Client: My target is a bacterial M67 family peptidase: MVLKISSELVAALWEHSEREHPIEACGVIAGSVSDRRPARHIPMENSAYSPTFYEFESKALLALYRELDDRDEVPVVIYHSHTSTEAYPSRTDIAYAGEPDAHYVLLSTREEIASRSEFRSFRIVNGEVSEEPVEIIGD

The starting binder is this nanobody: QVQLQESGGGLVQAGGSLRLSCAVSGINYGYYPSYWYRQAPGKQRELVAIILANGIKAYADSAKGRFTISRDNTKNTVYLQMDNLKPEDTAVYYCNAPYGSGKYWGQGTQVTVSS

Folding the sequences together gives this model.
Amino acid sequence: MVLKISSELVAALWEHSEREHPIEACGVIAGSVSDRRPARHIPMENSAYSPTFYEFESKALLALYRELDDRDEVPVVIYHSHTSTEAYPSRTDIAYAGEPDAHYVLLSTREEIASRSEFRSFRIVNGEVSEEPVEIIGD
Amino acid sequence: QVQLQESGGGLVQAGGSLRLSCAVSGINYGYYPSYWYRQAPGKQRELVAIILANGIKAYADSAKGRFTISRDNTKNTVYLQMDNLKPEDTAVYYCNAPYGSGKYWGQGTQVTVSS
């Protein structure tokens, strides 16, 4: 599998993650159910307000899925940032993964954030993690 | 080829309980989020509850505290337990699951709550 994603969307995820540092940022990139192409950035509030964990508040989660359904969209990318560790999902992140068809993107804003070098994508299916390449497309 | 079939609706007095079921065929059910919607006469369809593949749940304000969504992966079935029912809960209830390049709906089950 490969995550194909525009440079504009990658920049949007970094900007959100850097703005929230030292709190973990989180959110979604929506795409049409028909082609699942990453298209629309939806930043979300981390209700845990934590540098080591992210959580969607229950009302916000329902509102997200209502909006996606109204637009015939799915969450194509689910992302969050780490603030002091590498861009790899923790055991808690793996357990919290509820969208097996989504690309799980991790960014890290630790001490070397100006580099924007740690941007990784994973599939998380039934508790099993596999990393996939990221291909920046079309700009 | 994906099919969803709702059951468990009926007539119940206010304060009562019903358990709705959504039997699913044609997909490996435990891998996908599932939704319960309802539609009252003359109203738009309303998302009532969701359950994600990992068991995370969310509810509309109108359902919170009274409804519980759950899943039995061995039976490929999603449930909506509805307690303390009110006349305003009267609606056709639908389950829904997105899969692949489409979304799949059941035919619905009628819930009628009398006062």
């Amino acid at each position: 599998m490969v995550l194909k994603i525009s440079s504009e969307l990658v920049a949007a995820l970094w900007e959100h993650s850097e703005r929230e540092h030292p709190i973990e940022a989180c959110g979604v990139i929506a795409g049409s159910v028909s082609d699942r192409r990453p298209a629309r950035h939806i930043p979300m509030e981390n209700s845990a307000y934590s540098p080591t964990f992210y959580e969607f508040e229950s009302k916000a989660l329902l509102a997200l899925y209502r909006e996606l359904d109204d637009r015939d969209e799915v969450p194509v990318v689910i992302y969050h940032s780490h603030t002091s560790t590498e861009a790899y999902p923790s055991r808690t992140d793996i357990a919290y993964a509820g969208e097996p068809d989504a690309h799980y993107v991790l960014l890290s804003t630790r001490e070397e954030i100006a580099s924007r070098s740690e941007f990784r994508s994973f599939r998380i299916v039934n508790g099993e993690v596999s990393e996939e390449p990221v291909e920046i497309i079309g700009d | 080829q994906v099919q969803l079939q709702e059951s468990g609706g009926g007539l119940v007095q206010a304060g009562g309980s019903l358990r709705l079921s959504c039997a699913v065929s044609g997909i490996n059910y435990g891998y996908y989020p599932s939704y319960w919607y309802r539609q009252a006469p003359g109203k738009q369809r309303e998302l009532v509850a969701i359950i994600l593949a990992n068991g995370i749940k969310a509810y509309a304000d109108s359902a919170k505290g009274r409804f519980t969504i759950s899943r039995d992966n061995t039976k490929n079935t999603v449930y909506l337990q509805m307690d303390n029912l009110k006349p305003e809960d009267t609606a056709v209830y639908y389950c829904n699951a997105p899969y692949g390049s489409g979304k799949y709906w059941g035919q619905g089950t009628q819930v009628t709550v009398s006062s």

How does it sit on the target?

Consultant: The structures and outcomes here all come from computational prediction, not from an assay. Residues are numbered sequentially along each chain, without an antibody scheme.

The binder's Tyr35, Leu47, Ile50 and Leu52 gather around Tyr65 on a target helix. Along that helix, binder Asp61 forms a salt bridge with target Lys59, and binder Tyr37 hydrogen-bonds to target Asp69. CDR2 also meets the target from Ala95 to Pro100, while CDR1 rests on target Glu99 and Asp101. CDR3 reaches target Ser34 and Arg36, and its Lys103 pairs with target Asp69 and Asp72. Each variant is compared with the parent, meaning the best design so far.

Client: What does Y35A/L52P do?

Consultant: It is predicted to be very harmful. In the parent, both binder residues lie against target Tyr65, and Leu52 also meets target Gly98. The variant cannot be placed reliably, so its contacts are unknown. Alanine removes an aromatic ring and proline constrains the backbone, and either swap could be responsible.

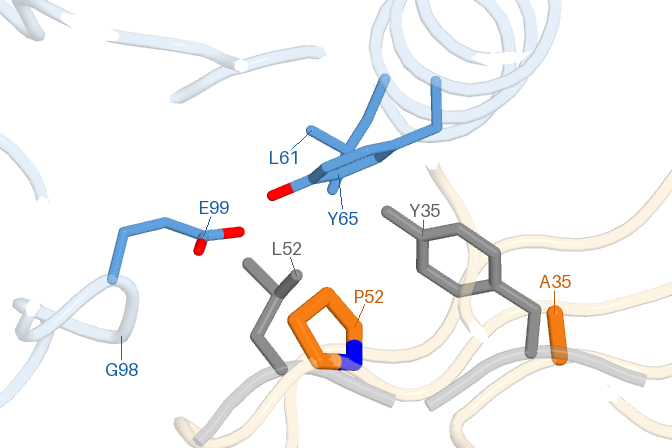
Y35A/L52P is shown near target Leu61, Tyr65, Gly98 and Glu99, with old side chains gray, new ones orange and target residues blue. The close-ups each come from a single predicted structure, whose polar contacts are dashed; the text counts only contacts that most of the models share.

Client: And G30P, in CDR1?

Consultant: That is predicted to be harmless. Neither glycine nor proline keeps a steady contact with the target, and the loop seems to tolerate the stiffer residue. Swaps that make no difference are not carried forward.

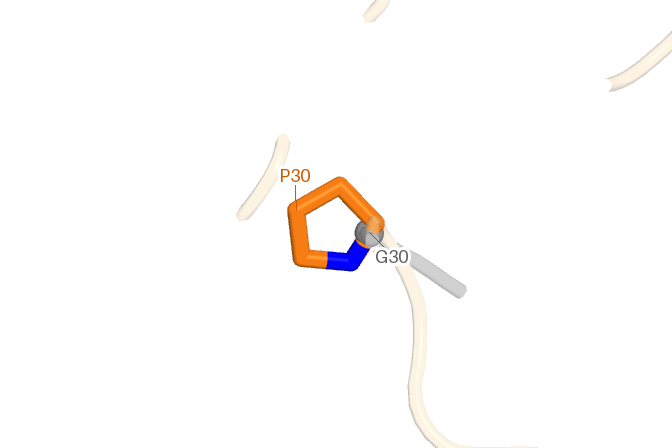
G30P is shown with no target residue near enough to draw.

Client: What about Y31H?

Consultant: The prediction is essentially no change. Binder Tyr31 only grazes target Pro100 and Asn126, whereas histidine hydrogen-bonds to that asparagine. Elsewhere, binder Ser101 loses contact with target Ser34, and the exchange brings no net benefit.

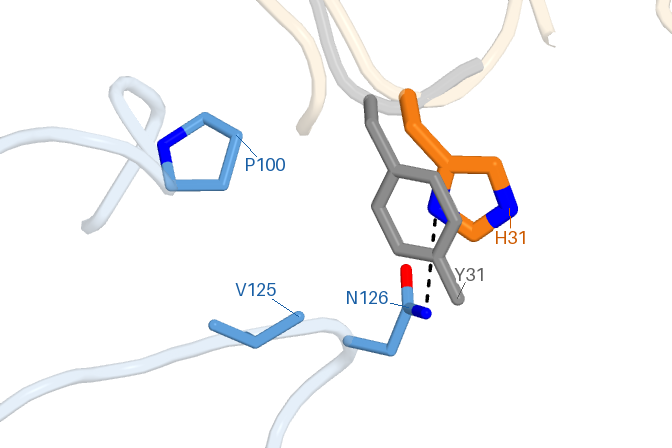
Y31H appears beside target Pro100, Val125 and Asn126.

Client: How does L52Q fare?

Consultant: This swap is predicted to be harmful. The binder's leucine rests against target Tyr65 and Gly98. Glutamine keeps the glycine contact, reaches target Leu61 and hydrogen-bonds to the tyrosine. However, the binder loses its salt bridge to target Lys59, along with packing on target Glu99 and Ser34. I infer that a polar amide is a poor substitute for hydrocarbon beside this ring, even when it finds a bonding partner.

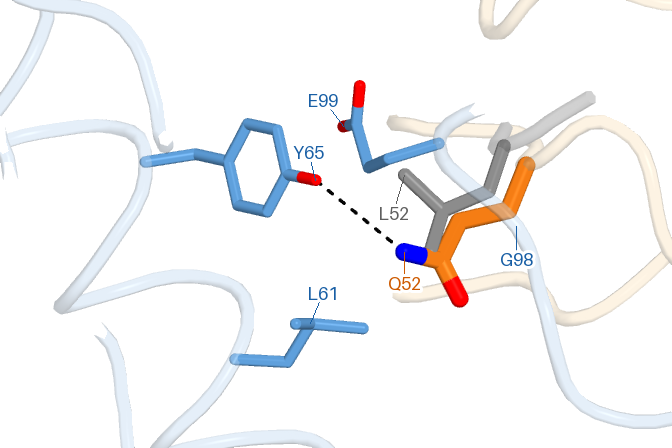
L52Q is drawn with target Leu61, Tyr65, Gly98 and Glu99.

Client: What happens with Y31R?

Consultant: It comes out as harmless in the prediction. The binder's tyrosine skims target Pro100 and Asn126, and arginine similarly skims target Pro100 and Val125. A backbone hydrogen bond from binder Gly100 to target Arg36 disappears without evident cost.

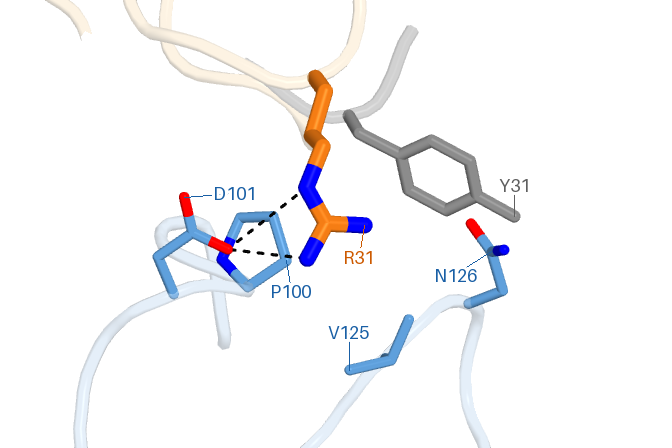
Y31R is shown by target Pro100, Asp101, Val125 and Asn126.

Client: And G55I, in CDR2?

Consultant: G55I is predicted to be helpful, and this variant becomes the parent. Glycine has no stable contact, while isoleucine lies against target Ala95 and Tyr96. Other binder residues gain contacts too: Leu52 with target Leu61, Ala53 with target Tyr96, and Ala58 with target Ser58.

In exchange, binder Leu52 leaves target Gly98, and binder Ala53 and Asn54 lose hydrogen bonds to the target backbone at Gly98 and Ala95. Covering more nonpolar surface apparently outweighs those losses.

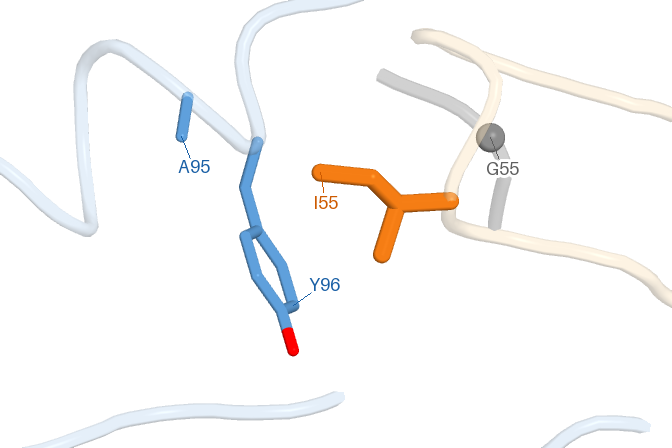
G55I is shown with target Ala95 and Tyr96, the old binder overlaid on the new pose.

Client: What does G100E do in CDR3?

Consultant: It is predicted to be harmless. In this parent, binder Gly100 only brushes target Arg36 and Asp101. Glutamate makes a backbone hydrogen bond to that aspartate, a kind of contact that needs no particular side chain.

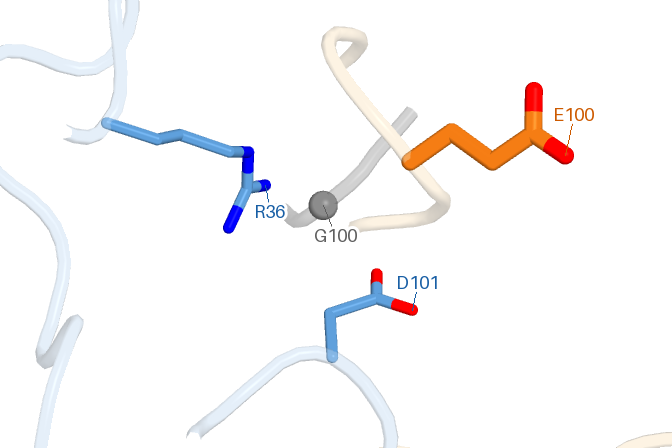
G100E appears with target Arg36 and Asp101.

Client: How about K57T?

Consultant: No real change is predicted. Binder Lys57 makes glancing contact with target Ser58, and threonine forms a backbone hydrogen bond to it. Here too, an added bond leaves the variant level with the parent.

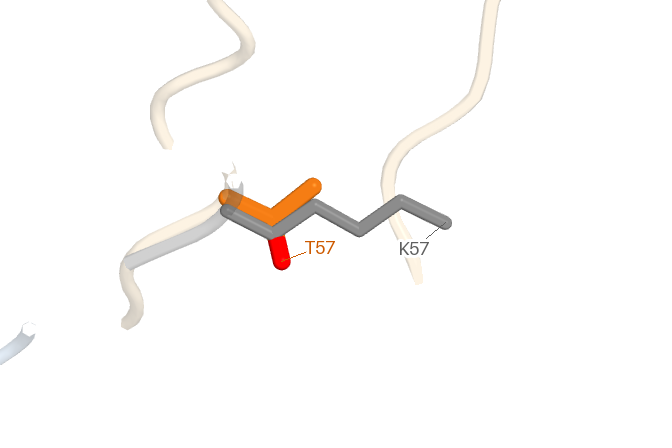
K57T is shown without any target residue close enough to include.

Client: And A58D/Y59L?

Consultant: The pair is predicted to be severely harmful. Binder Ala58 nestles against target Ser58, Leu61 and Leu62, while binder Tyr59 lightly touches target Ser58 and Leu62. The variant has no dependable pose. Pressing a charged aspartate against leucines is a plausible cause, but the loss of the tyrosine could also matter.

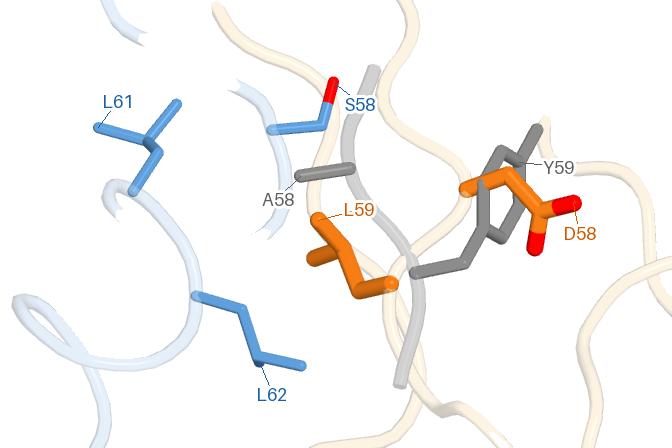
A58D/Y59L is drawn near target Ser58, Leu61 and Leu62.

Client: What comes of L52E/K57Y?

Consultant: A strongly harmful effect is predicted. Binder Leu52 contacts target Leu61 and Tyr65. Glutamate still touches the tyrosine and hydrogen-bonds to it, but gives up the leucine and brings a negative charge near target Glu99. Binder Tyr57 turns a faint contact with target Ser58 into a backbone hydrogen bond, and binder Ala58 loses target Leu62. Charge repulsion at a site suited to hydrocarbon is a likely explanation, although neither swap is isolated.

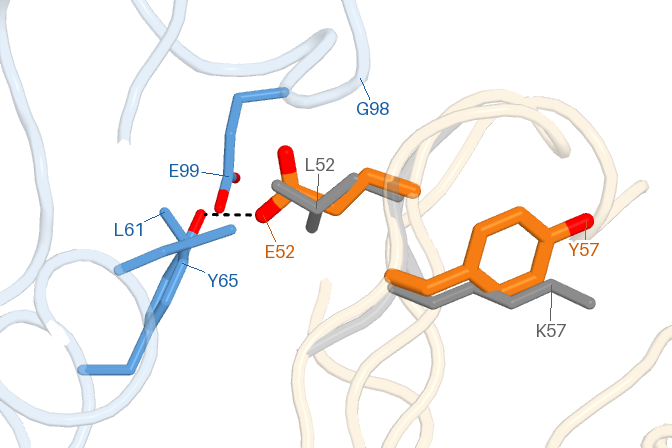
L52E/K57Y is shown with target Leu61, Tyr65, Gly98 and Glu99.

Client: What about K103Y?

Consultant: It is predicted to be harmful. Binder Lys103 forms a salt bridge with target Asp69. Tyrosine instead leans on target Val33 and Val74 and hydrogen-bonds to the backbone of target Glu73. Binder Tyr31 and Tyr32 also lose the hydrogen bonds they make in this parent to target Asn126 and Asp101. The new packing seems unable to replace a positive charge beside this acidic stretch.

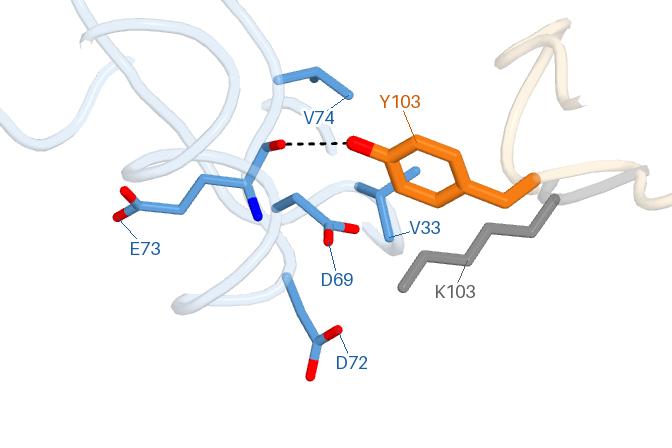
K103Y appears among target Val33, Asp69, Asp72, Glu73 and Val74.

Client: How does L52Q/Y99W turn out?

Consultant: Harmful, according to the prediction. Glutamine touches and hydrogen-bonds to target Tyr65 but lacks the leucine's contact with target Leu61. Binder Tyr99 has no steady partner, and tryptophan merely grazes target Asp101. Binder Tyr32 loses its bond to that aspartate, and binder Ala53 leaves target Tyr96. The result resembles L52Q alone on the earlier parent, though the tryptophan's share is unknown.

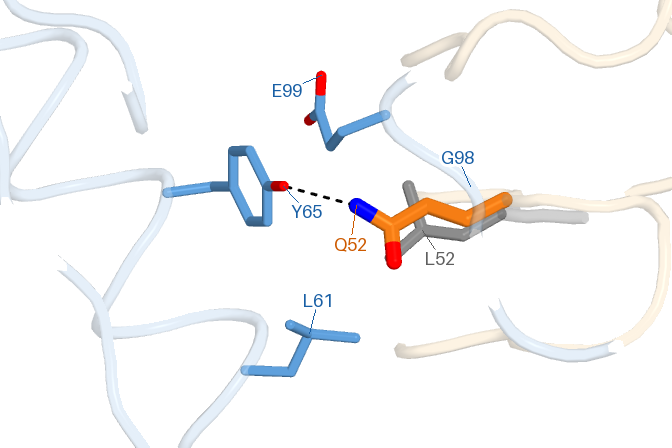
The L52Q swap is shown beside target Leu61, Tyr65, Gly98 and Glu99.

Client: And L52I?

Consultant: This one is predicted to be helpful, and it joins G55I in the parent. Leucine contacts target Leu61 and Tyr65, whereas isoleucine contacts target Tyr65 and Gly98. The two are equally large and nonpolar, but isoleucine branches closer to the backbone. That suggests a better fit of shape, although the contacts alone do not explain the gain.

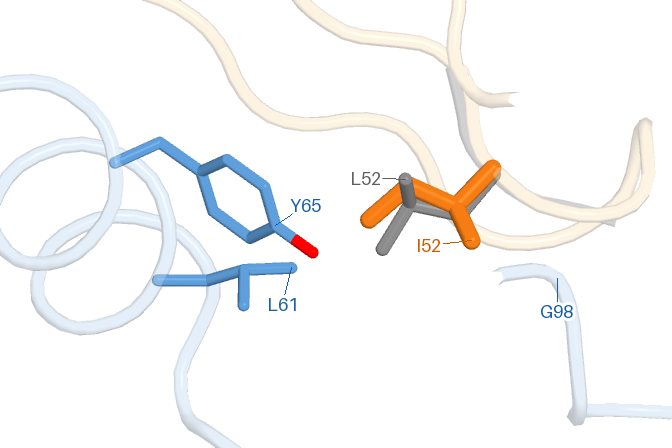
L52I is drawn with target Leu61, Tyr65 and Gly98.

Client: What does P98I/Y99K do?

Consultant: Together they are predicted to be helpful, and both enter the parent. Neither original CDR3 residue holds a steady contact. Isoleucine now rests on target Val74, while lysine only brushes target Asp101. Binder Tyr37 and Ser101 gain packing against target Asp69 and Ser34, and binder Gly100 gains a backbone hydrogen bond to target Asp101. Binder Tyr32 loses its bond to that residue, and binder Ala58 loses target Leu61.

The added nonpolar contact, release of the proline's constraint or a positive charge near aspartate could each contribute, so neither swap gets the credit alone.

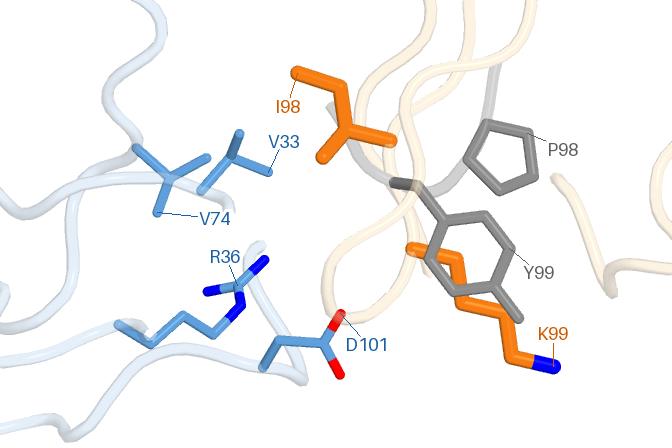
P98I/Y99K is shown near target Val33, Arg36, Val74 and Asp101.

Client: How about S101T?

Consultant: The swap is predicted to be harmless. Binder Ser101 touches target Ser34, and threonine, with its extra methyl group, also reaches target Val33. That addition makes no appreciable difference, so serine stays.

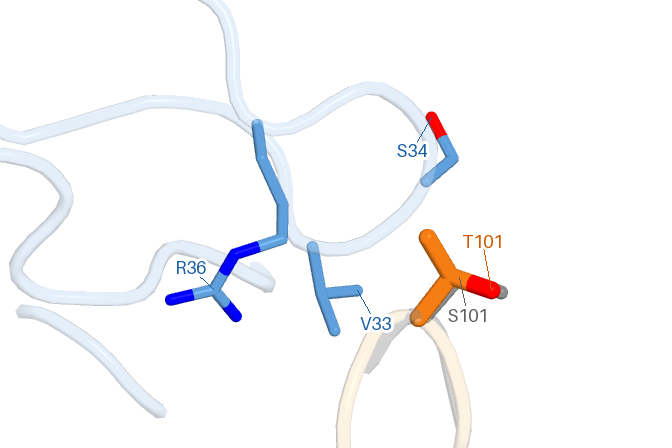
S101T appears beside target Val33, Ser34 and Arg36.

Client: And A53H/G100D?

Consultant: That variant is predicted to be harmful. Binder Ala53 sits against target Tyr96. Histidine instead contacts target Ala95 and Gly98 and hydrogen-bonds to the alanine's backbone, while binder Ile55 loses its contact with that alanine. Aspartate keeps binder Gly100's backbone bonds to target Arg36 and Asp101 but puts a like charge near the latter, to which binder Tyr32 regains a hydrogen bond.

Crowding in CDR2 or repulsion in CDR3 could be responsible. Since G100E is tolerated on an earlier parent, I would not assume the charge is to blame.

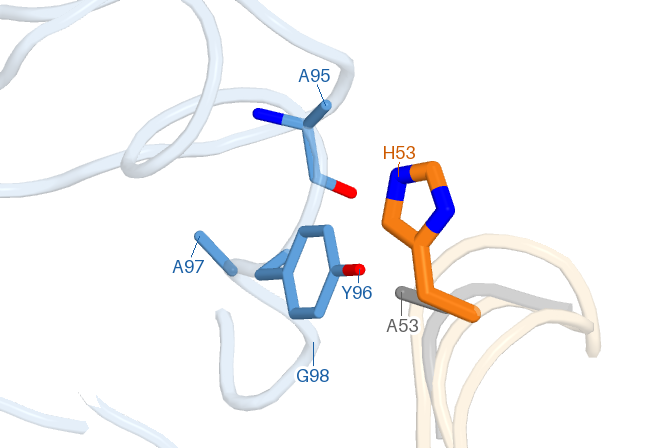
The A53H swap is drawn with target Ala95, Tyr96, Ala97 and Gly98.

Client: What happens with Y31A?

Consultant: It is predicted to be harmless. In this parent, binder Tyr31 touches and hydrogen-bonds to target Asn126. Alanine only skims target Gly98, Pro100 and Asn126, and binder Ala58 regains target Leu61. With histidine and arginine also tolerated, this side chain appears to contribute little.

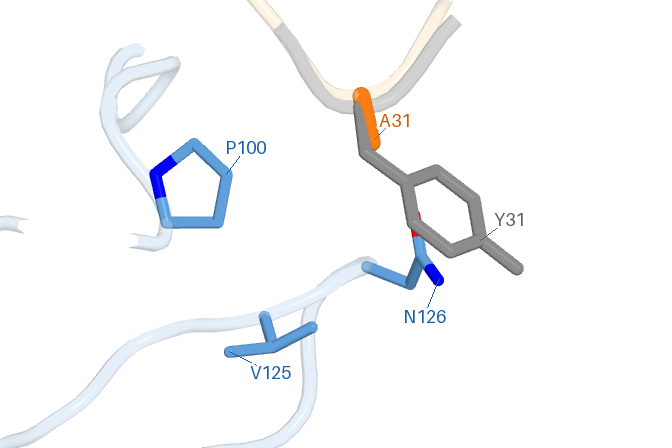
Y31A is shown by target Pro100, Val125 and Asn126.

Client: Which design is best overall?

Consultant: The one carrying L52I/G55I/P98I/Y99K. It is predicted to be far better than the start, and its modelled interface is confident. Its sequence is: QVQLQESGGGLVQAGGSLRLSCAVSGINYGYYPSYWYRQAPGKQRELVAIIIANIIKAYADSAKGRFTISRDNTKNTVYLQMDNLKPEDTAVYYCNAIKGSGKYWGQGTQVTVSS

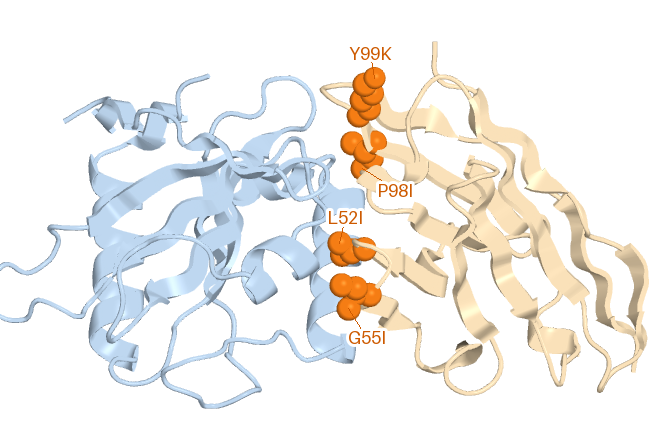
The whole final complex is shown with the target pale blue, the binder pale orange and side chains that differ from the start as orange spheres.

Client: So what does this target want from a binder?

Consultant: The predictions favor nonpolar cover around two target tyrosines. Binder Tyr35, Leu47, Ile50 and Ile52 surround target Tyr65, with isoleucine preferred to leucine at position 52, and leucine to glutamine. Binder Ala53, Ile55 and Ile56 cover target Tyr96. In CDR3, Ile98 and Lys99 are favored as a pair, with the isoleucine on target Val74.

Charge pairs flank that core. A positive side chain is favored at binder position 103, facing target Asp69 and Asp72. Binder Asp61 pairs with target Lys59, though no swap tests it. Binder positions 30, 31, 57 and 101 each tolerate some change.

The predictions argue against a polar residue at binder position 52 and against trading Lys103 for an aromatic ring. With less certainty, because the swaps come in pairs, they discourage proline or an acid at binder position 52, an acid at 58, bulk at 53 and removal of Tyr35. An extra hydrogen bond alone brings no predicted gain here, whereas every helpful variant adds or reshapes nonpolar contact.